Designing a nanobody against a DUF6881 protein

The target is a DUF6881 domain-containing protein from Actinomycetes.

Target sequence, possibly one domain of the protein: MKYIKVLWKHDFENEPVLIYSEIGDDGYESRKVEVYRDGRHDFADEGGSSSGSTVLGEKPVPDLQSIADQGEFSPELIDLEEFERVWSRAHR

Starting nanobody, numbered sequentially along the chain: QLQLVESGGGLVQAGGSMRLSCAASRNVSNFEMGWHRQAPGKQRELVAKIIGGEAKYADSVKGRFTISRDNTKNTVYLQMNSLKVEDTAVYYCAAQDKDYFRIYWGQGTQVTVSS

Folding the sequences together gives this model.
């Protein structure tokens, strides 16, 4: 399991600004949280549970350098504890 | 995976208008679509982008250019009015899939504005 946090740099009002992903050893997302400008947290998981319009990716997540090369994204590795905090926030 | 094909570029006189089209090979309704341009000797720059009906523009083109999309045709457009010589560039269509952190580029179409 690997955990990432992606800052999405944009000026849109209604798109997420932070994207948190739990990534399995096969490179696919198993859980995701999207955080919006107003602080809303939306989620998705493998079991098909979700809130808002958040969906899991249907393709392997690229490596961090490939994500960072897309100028709107700023990725970083995070630990399980940080992911679990935002996951719990999304289920409040 | 996803192919983007630009069309509509060419030669136009300053003050004129031109419409670029970008056809996507599959559904892109949930993508951020955009136009970028690269003039000779310059870095590629954002011109316009659109997602969820919300459009944003570079300051240099505000009021002159309009981005729009037709999701039923998987096509995004750039209407360019009041063209200036400094708008001369290769214009690239971009599609960014925020859900999978992937960006796709077209091959570009040349726009040349003559005085």
């Amino acid at each position: 399991m690997k955990y990432i946090k992606v800052l999405w740099k944009h000026d849109f009002e209604n798109e997420p600004v932070l994207i948190y992903s739990e990534i399995g050893d096969d490179g696919y997302e198993s859980r995701k949280v999207e955080v919006y400008r107003d602080g809303r947290h939306d989620f998705a998981d493998e079991g098909g549970s979700s809130s808002g319009s958040t969906v899991l990716g249907e393709k392997p997540v690229p490596d961090l350098q490939s994500i960072a090369d897309q100028g709107e994204f700023s990725p970083e590795l995070i630990d399980l504890e940080e992911f679990e905090r935002v996951w719990s926030r999304a289920h409040r | 995976q996803l192919q983007l094909v630009e069309s509509g570029g060419g030669l136009v006189q300053a003050g004129g208008s031109m419409r670029l089209s970008c056809a996507a090979s599959r559904n892109v309704s949930n993508f951020e679509m955009g136009w970028h341009r690269q003039a000779p000797g310059k870095q590629r720059e954002l011109v316009a982008k659109i997602i969820g009906g919300e459009a944003k523009y570079a300051d240099s083109v505000k009021g002159r250019f309009t981005i729009s999309r037709d999701n039923t045709k998987n096509t995004v457009y750039l209407q360019m009015n009041s063209l200036k010589v400094e708008d001369t560039a290769v214009y690239y269509c971009a599609a960014q899939d925020k859900d999978y952190f992937r960006i796709y580029w077209g091959q570009g179409t040349q726009v040349t504005v003559s005085s």

Every structure and outcome here is a computed prediction, with nothing measured in a lab.

1. Which word best describes the predicted effect of R102Y on binding? Neutral. In the nanobody's CDR3 loop, R102 rests against target P62 and hydrogen-bonds to the backbone of target P60. Tyrosine keeps both interactions, which suggests that the positive charge is not essential here. The starting design remains the baseline, the best design so far and the one on which each variant is built.

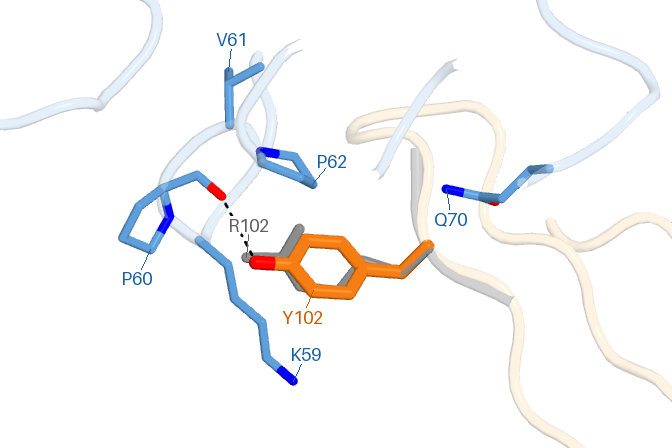
R102Y is shown with the old side chain in gray, the new one in orange, and target K59, P60, V61, P62 and Q70 in blue. Only one of the repeated predictions is pictured each time, with dashes for its possible hydrogen bonds; the text counts only contacts that most of the models share.

2. Is binding preserved in the E54M variant? No, it is predicted to fall sharply. E54, in CDR2, lies against target F12 and hydrogen-bonds to the backbone of target E13. Methionine has a similar reach but is uncharged and largely nonpolar, so it may be a poor partner for this mostly polar target loop. The variant has no reliable modelled position on the target, leaving its contacts unknown.

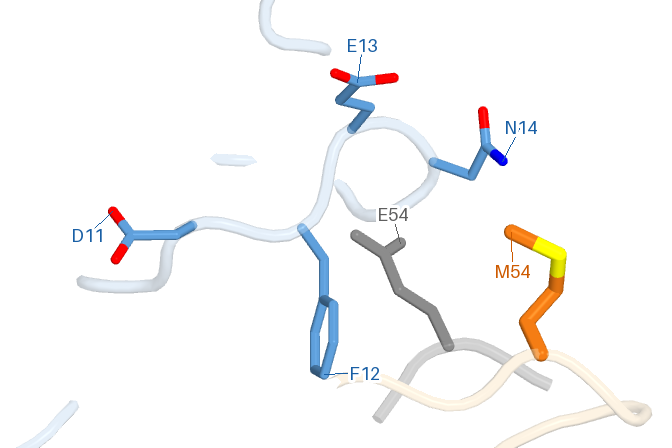
E54M is shown beside target D11, F12, E13 and N14.

3. Would E54D, K98E and Y100A together count as affinity maturation? No, they severely erode predicted affinity. In the baseline's CDR3, K98 leans on target W8 and forms a salt bridge with target E34, while Y100 covers target G57 and E58. Reversing the charge at 98 could turn attraction into repulsion, alanine removes the ring at 100, and aspartate shortens the acid at 54. With no trustworthy structure and the mutations made together, none can be singled out as the cause.

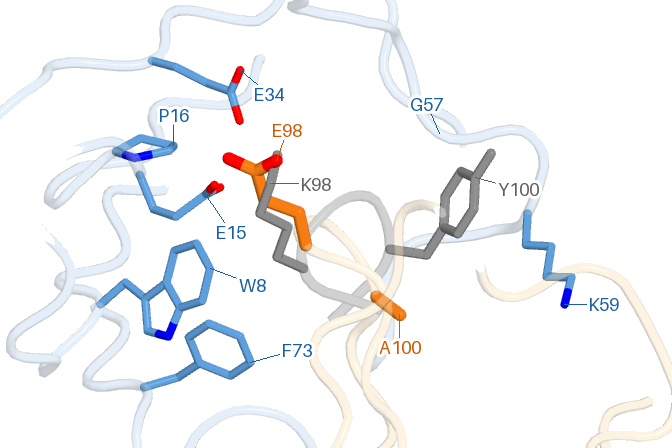
Y100A and K98E are laid onto the baseline pose near target W8, E34, G57 and K59.

4. Does I51L leave binding unchanged? No, predicted binding goes down. I51, in CDR2, sits against target F12 and E15. Leucine is the same size and also hydrophobic, but it branches farther from the backbone, so shape may matter at this spot. That remains an inference, because the variant's placement is too uncertain to show new contacts.

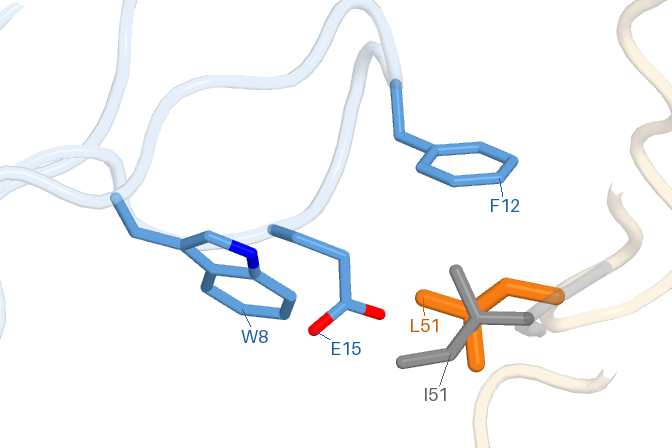
I51L is shown with target W8, F12 and E15.

5. Suppose E54L is swapped in: is that an upgrade for binding? No, it is a large predicted downgrade. Leucine could in principle cover target F12 as glutamate does, but it has no polar tip to offer the loop around target E13, and no dependable complex emerges. Taken with E54M, this suggests that a hydrophobic side chain cannot stand in for the acid, even beside an aromatic ring.

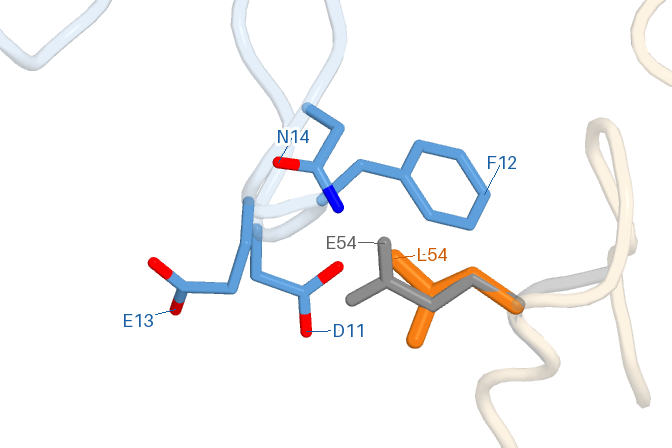
E54L is laid onto the baseline pose beside target D11, F12, E13 and N14.

6. What is the predicted binding consequence of combining E54D, Q96I and F101L? Improvement, and a large one. In CDR3, Q96 hydrogen-bonds to target Q70 and touches target F73, whereas I96 gives up that bond and nestles against target W8, E72 and F73. Nanobody L101 keeps the phenylalanine's contacts with target V6, I67 and F73 and its backbone hydrogen bond to Q70, but no longer reaches I19, V61 or P62. Nanobody D54 stays on target F12 without the bond to E13. Elsewhere, nanobody I103 gains contact with target E72, nanobody K49 loses its salt bridge to that residue, and nanobody D99 loses its backbone bond to target K32. A better fit of aliphatic side chains around target F73 is a plausible reason, though no single mutation can take the credit. All three are carried into the new baseline.

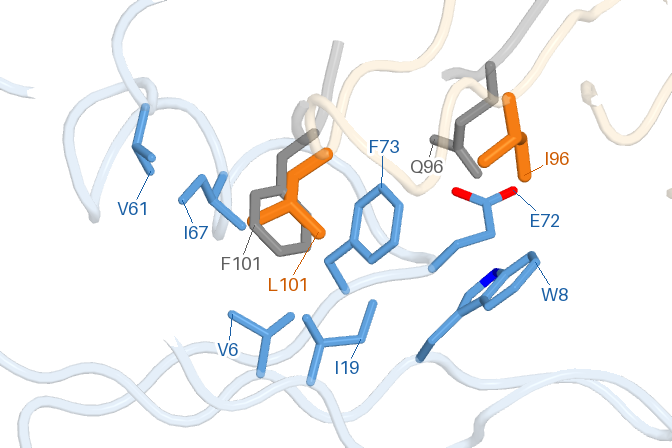
F101L and Q96I are shown among target V6, W8, I19, V61, I67, E72 and F73.

7. Does binding hold up in the I103L variant? Yes, it is predicted to be essentially preserved. I103, in CDR3, touches target Q70, E72 and F73, and its backbone hydrogen-bonds to Q70. Leucine retains only the interactions with Q70, which suggests that the others contribute little. The baseline keeps I103.

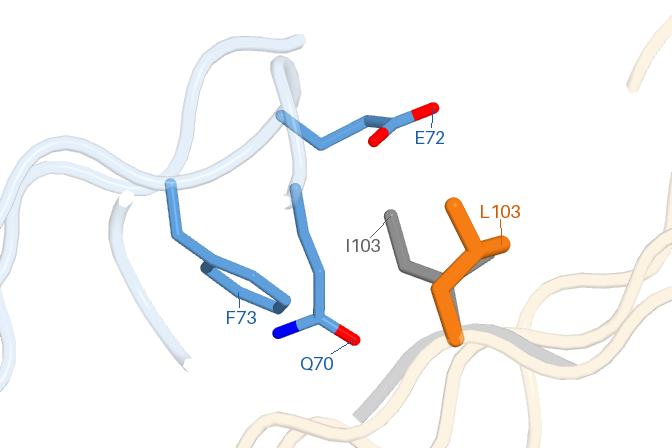
I103L is shown next to target Q70, E72 and F73.

8. Is M33L an affinity-maturing mutation? No, predicted affinity stays flat. Although position 33 belongs to CDR1, neither methionine nor leucine makes lasting contact with the target there. A conservative hydrophobic swap that does not engage the target appears to have little to offer, and M33 stays.

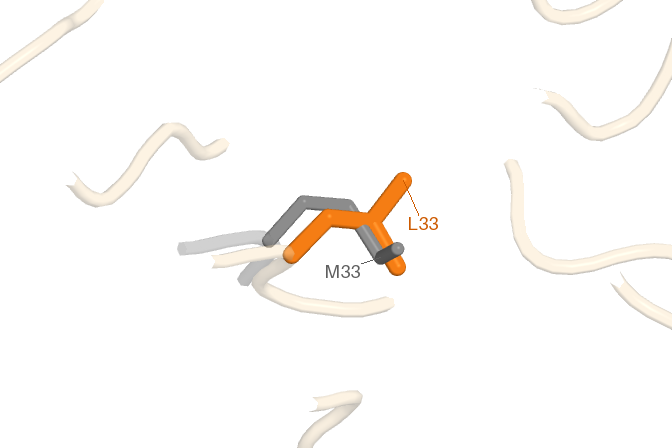
M33L is shown with no target residue near enough to draw.

9. Does D54E leave binding where it is? Yes, it is about unchanged in the prediction. Nanobody D54 touches only target F12, while the longer glutamate also meets E13 and hydrogen-bonds to the backbone of E13 and N14. These added contacts bring no clear benefit. Since either acid serves and methionine and leucine do not, charge or polarity seems to matter more than a particular hydrogen bond. The baseline retains D54.

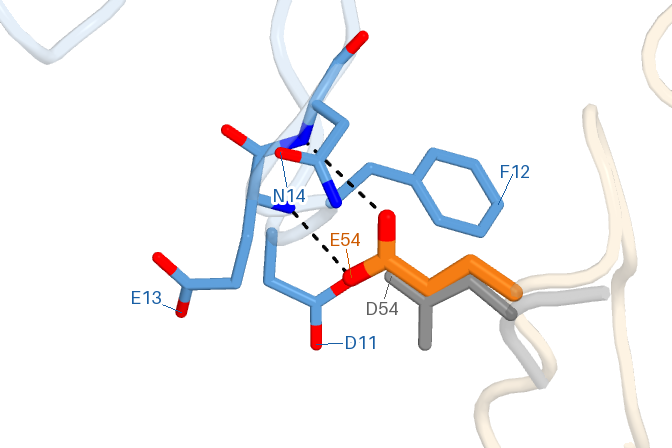
D54E is shown alongside target D11, F12, E13 and N14.

10. Would swapping in Y100W be an upgrade for binding? No, it is a predicted downgrade. In the current baseline, nanobody Y100 lies against target K59 and P62. Tryptophan keeps those contacts and adds a hydrogen bond to the backbone of target P60, so the contacts do not explain the decline. The larger ring may be harder to accommodate along this loop.

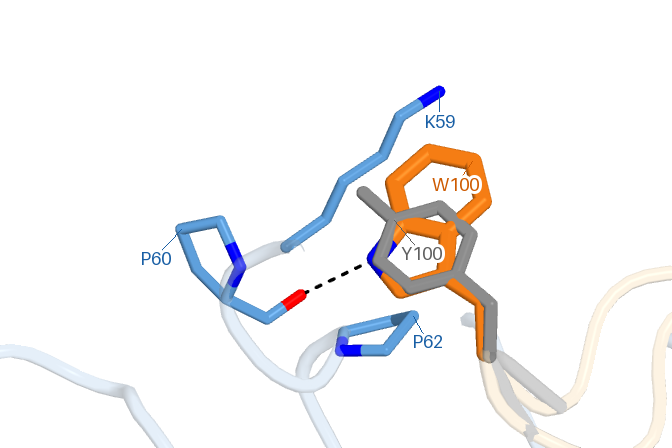
Y100W is shown with target K59, P60 and P62.

11. What verdict sums up predicted binding after D54E, K56Y and I103P? Decline, and a steep one. In CDR2, K56 touches target D11 and F12, but tyrosine touches only D11. Proline at 103 stays against target Q70 but loses contact with E72 and F73, along with the backbone bond to Q70, as might be expected of a residue with no amide hydrogen. Nanobody K49 also loses its salt bridge to target D11, and nanobody K98 trades contact with target P16 for a salt bridge to E15. Nanobody E54 adds hydrogen bonds to target E13 and N14. Because D54E alone is neutral, suspicion falls on K56Y, I103P or the combination.

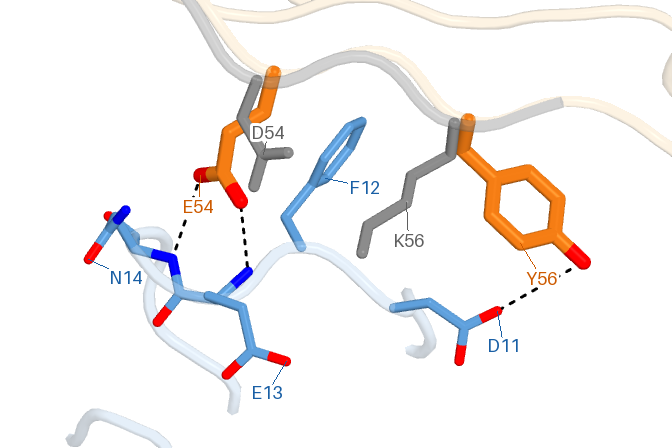
D54E and K56Y are shown near target D11, F12, E13 and N14.

12. Is binding maintained with E32Y? No, it is predicted to be greatly reduced. E32, in CDR1, rests on target F12, and tyrosine reaches both F12 and W8. Meanwhile, nanobody I103 loses contact with target E72, and nanobody R26 is no longer close to the similarly charged target K59. These shifts do not readily account for so large a drop. The ring may be too bulky, or the acid may have a role that the contacts do not reveal.

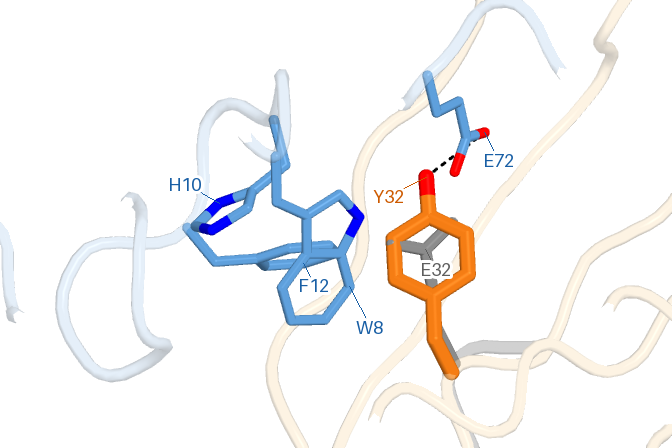
E32Y is shown among target W8, H10, F12 and E72.

13. Do D54W, K98I and I103S together mature affinity? No, predicted affinity erodes badly. The variant cannot be placed reliably, so only the old contacts offer clues. Isoleucine at 98 cannot form the salt bridge to target E34, tryptophan at 54 replaces the acid beside target F12, and serine at 103 offers less surface to target Q70, E72 and F73. Any of these could contribute.

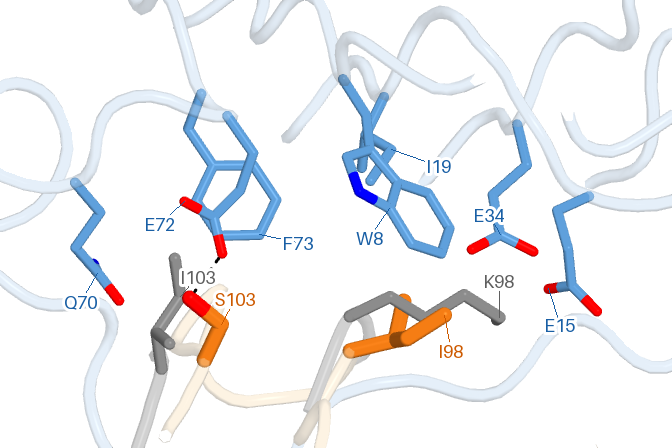
K98I and I103S are shown with target W8, E15, I19, E34, Q70, E72 and F73.

14. Is binding unchanged by E32W? No, it goes far down in the prediction. Like tyrosine, tryptophan keeps the glutamate's contact with target F12 and adds one with W8. Again the contacts alone give no explanation, but the matching results suggest that this position prefers a smaller or acidic side chain to an aromatic ring. E32 stays in the baseline.

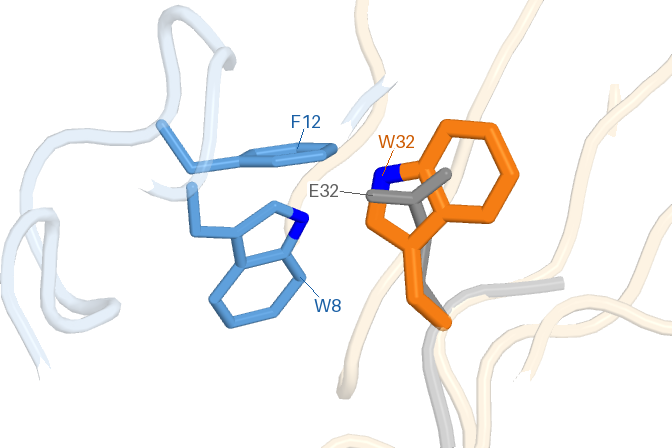
E32W is shown beside target W8 and F12.

15. Suppose the nanobody takes on Y100D: is that an upgrade? Yes, predicted binding improves. Tyrosine lies against target K59 and P62, whereas aspartate keeps K59, leaves P62 and hydrogen-bonds to the backbone of target E58. Its neighbors adjust too: nanobody D99 regains its backbone bond to target K32 and touches V55, nanobody R102 meets target K59, and nanobody I103 loses target E72. A small acid plausibly suits the positive charge of K59, which also fits the poorer result with bulky, neutral tryptophan. Y100D joins the baseline.

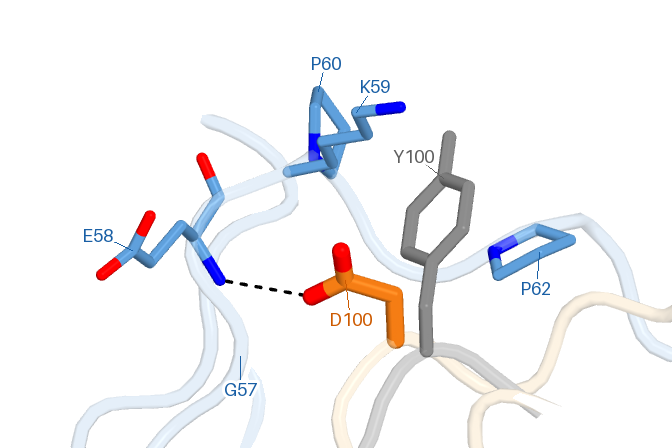
Y100D is shown with target G57, E58, K59, P60 and P62.

16. Which verdict describes the predicted effect of I103T on binding? Improvement. In this baseline, nanobody I103 touches target Q70 and F73 but lacks its earlier backbone bond to Q70. Threonine gives up F73, stays against Q70, restores the backbone bond and adds a side-chain hydrogen bond to the same residue. Nanobody K49 recovers its salt bridge with target E72, and nanobody L101 exchanges contact with target I67 for P62. Threonine branches like isoleucine but carries a hydroxyl, which probably suits the glutamine's amide better than either isoleucine or leucine does. I103T is carried forward.

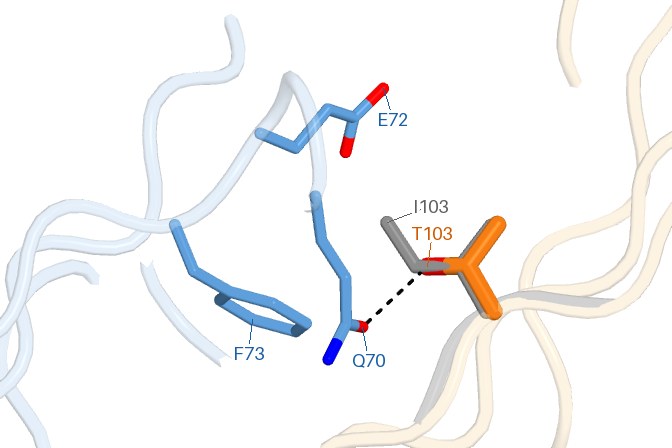
I103T is shown next to target Q70, E72 and F73.

The best design overall carries E54D, Q96I, Y100D, F101L and I103T. Its interface is modelled with confidence, and it is predicted to bind far better than the starting nanobody.

Final sequence: QLQLVESGGGLVQAGGSMRLSCAASRNVSNFEMGWHRQAPGKQRELVAKIIGGDAKYADSVKGRFTISRDNTKNTVYLQMNSLKVEDTAVYYCAAIDKDDLRTYWGQGTQVTVSS

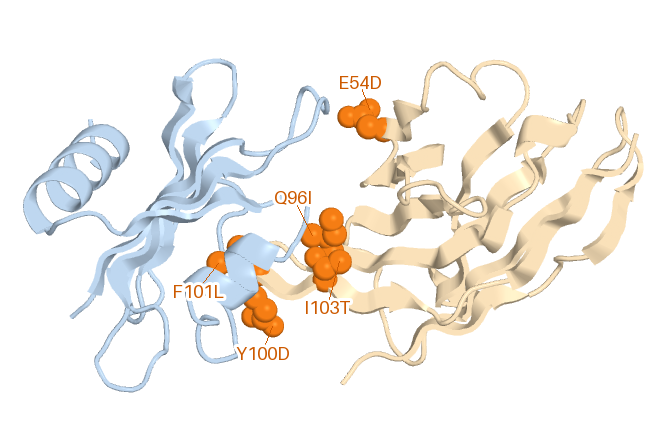
The whole final complex is shown with the target in pale blue, the nanobody in pale orange, and the side chains that differ from the start as orange spheres.

What does this target want from a binder? In CDR3, the predictions favor aliphatic side chains at 96 and 101 against the hydrophobic surface around target F73, although these are only tested together. Around them, they favor compact polar residues: aspartate at 100 beside target E58 and K59, and threonine at 103 bonded to target Q70. Nanobody K98 pairs with target E34 and seems worth keeping, though it is never mutated alone, while position 102 accepts arginine or tyrosine.

Target F12 anchors the other part of the modelled interface, surrounded by nanobody E32, K49, I51, D54 and K56. Here the predictions favor glutamate at 32, isoleucine at 51 and either acid at 54, with K49 bridging to target D11 and E72. They argue against aromatic rings at 32, leucine at 51, hydrophobic side chains at 54 and tryptophan at 100. On the weaker evidence of combined mutations, they also discourage replacing K56 or K98, or putting proline at 103.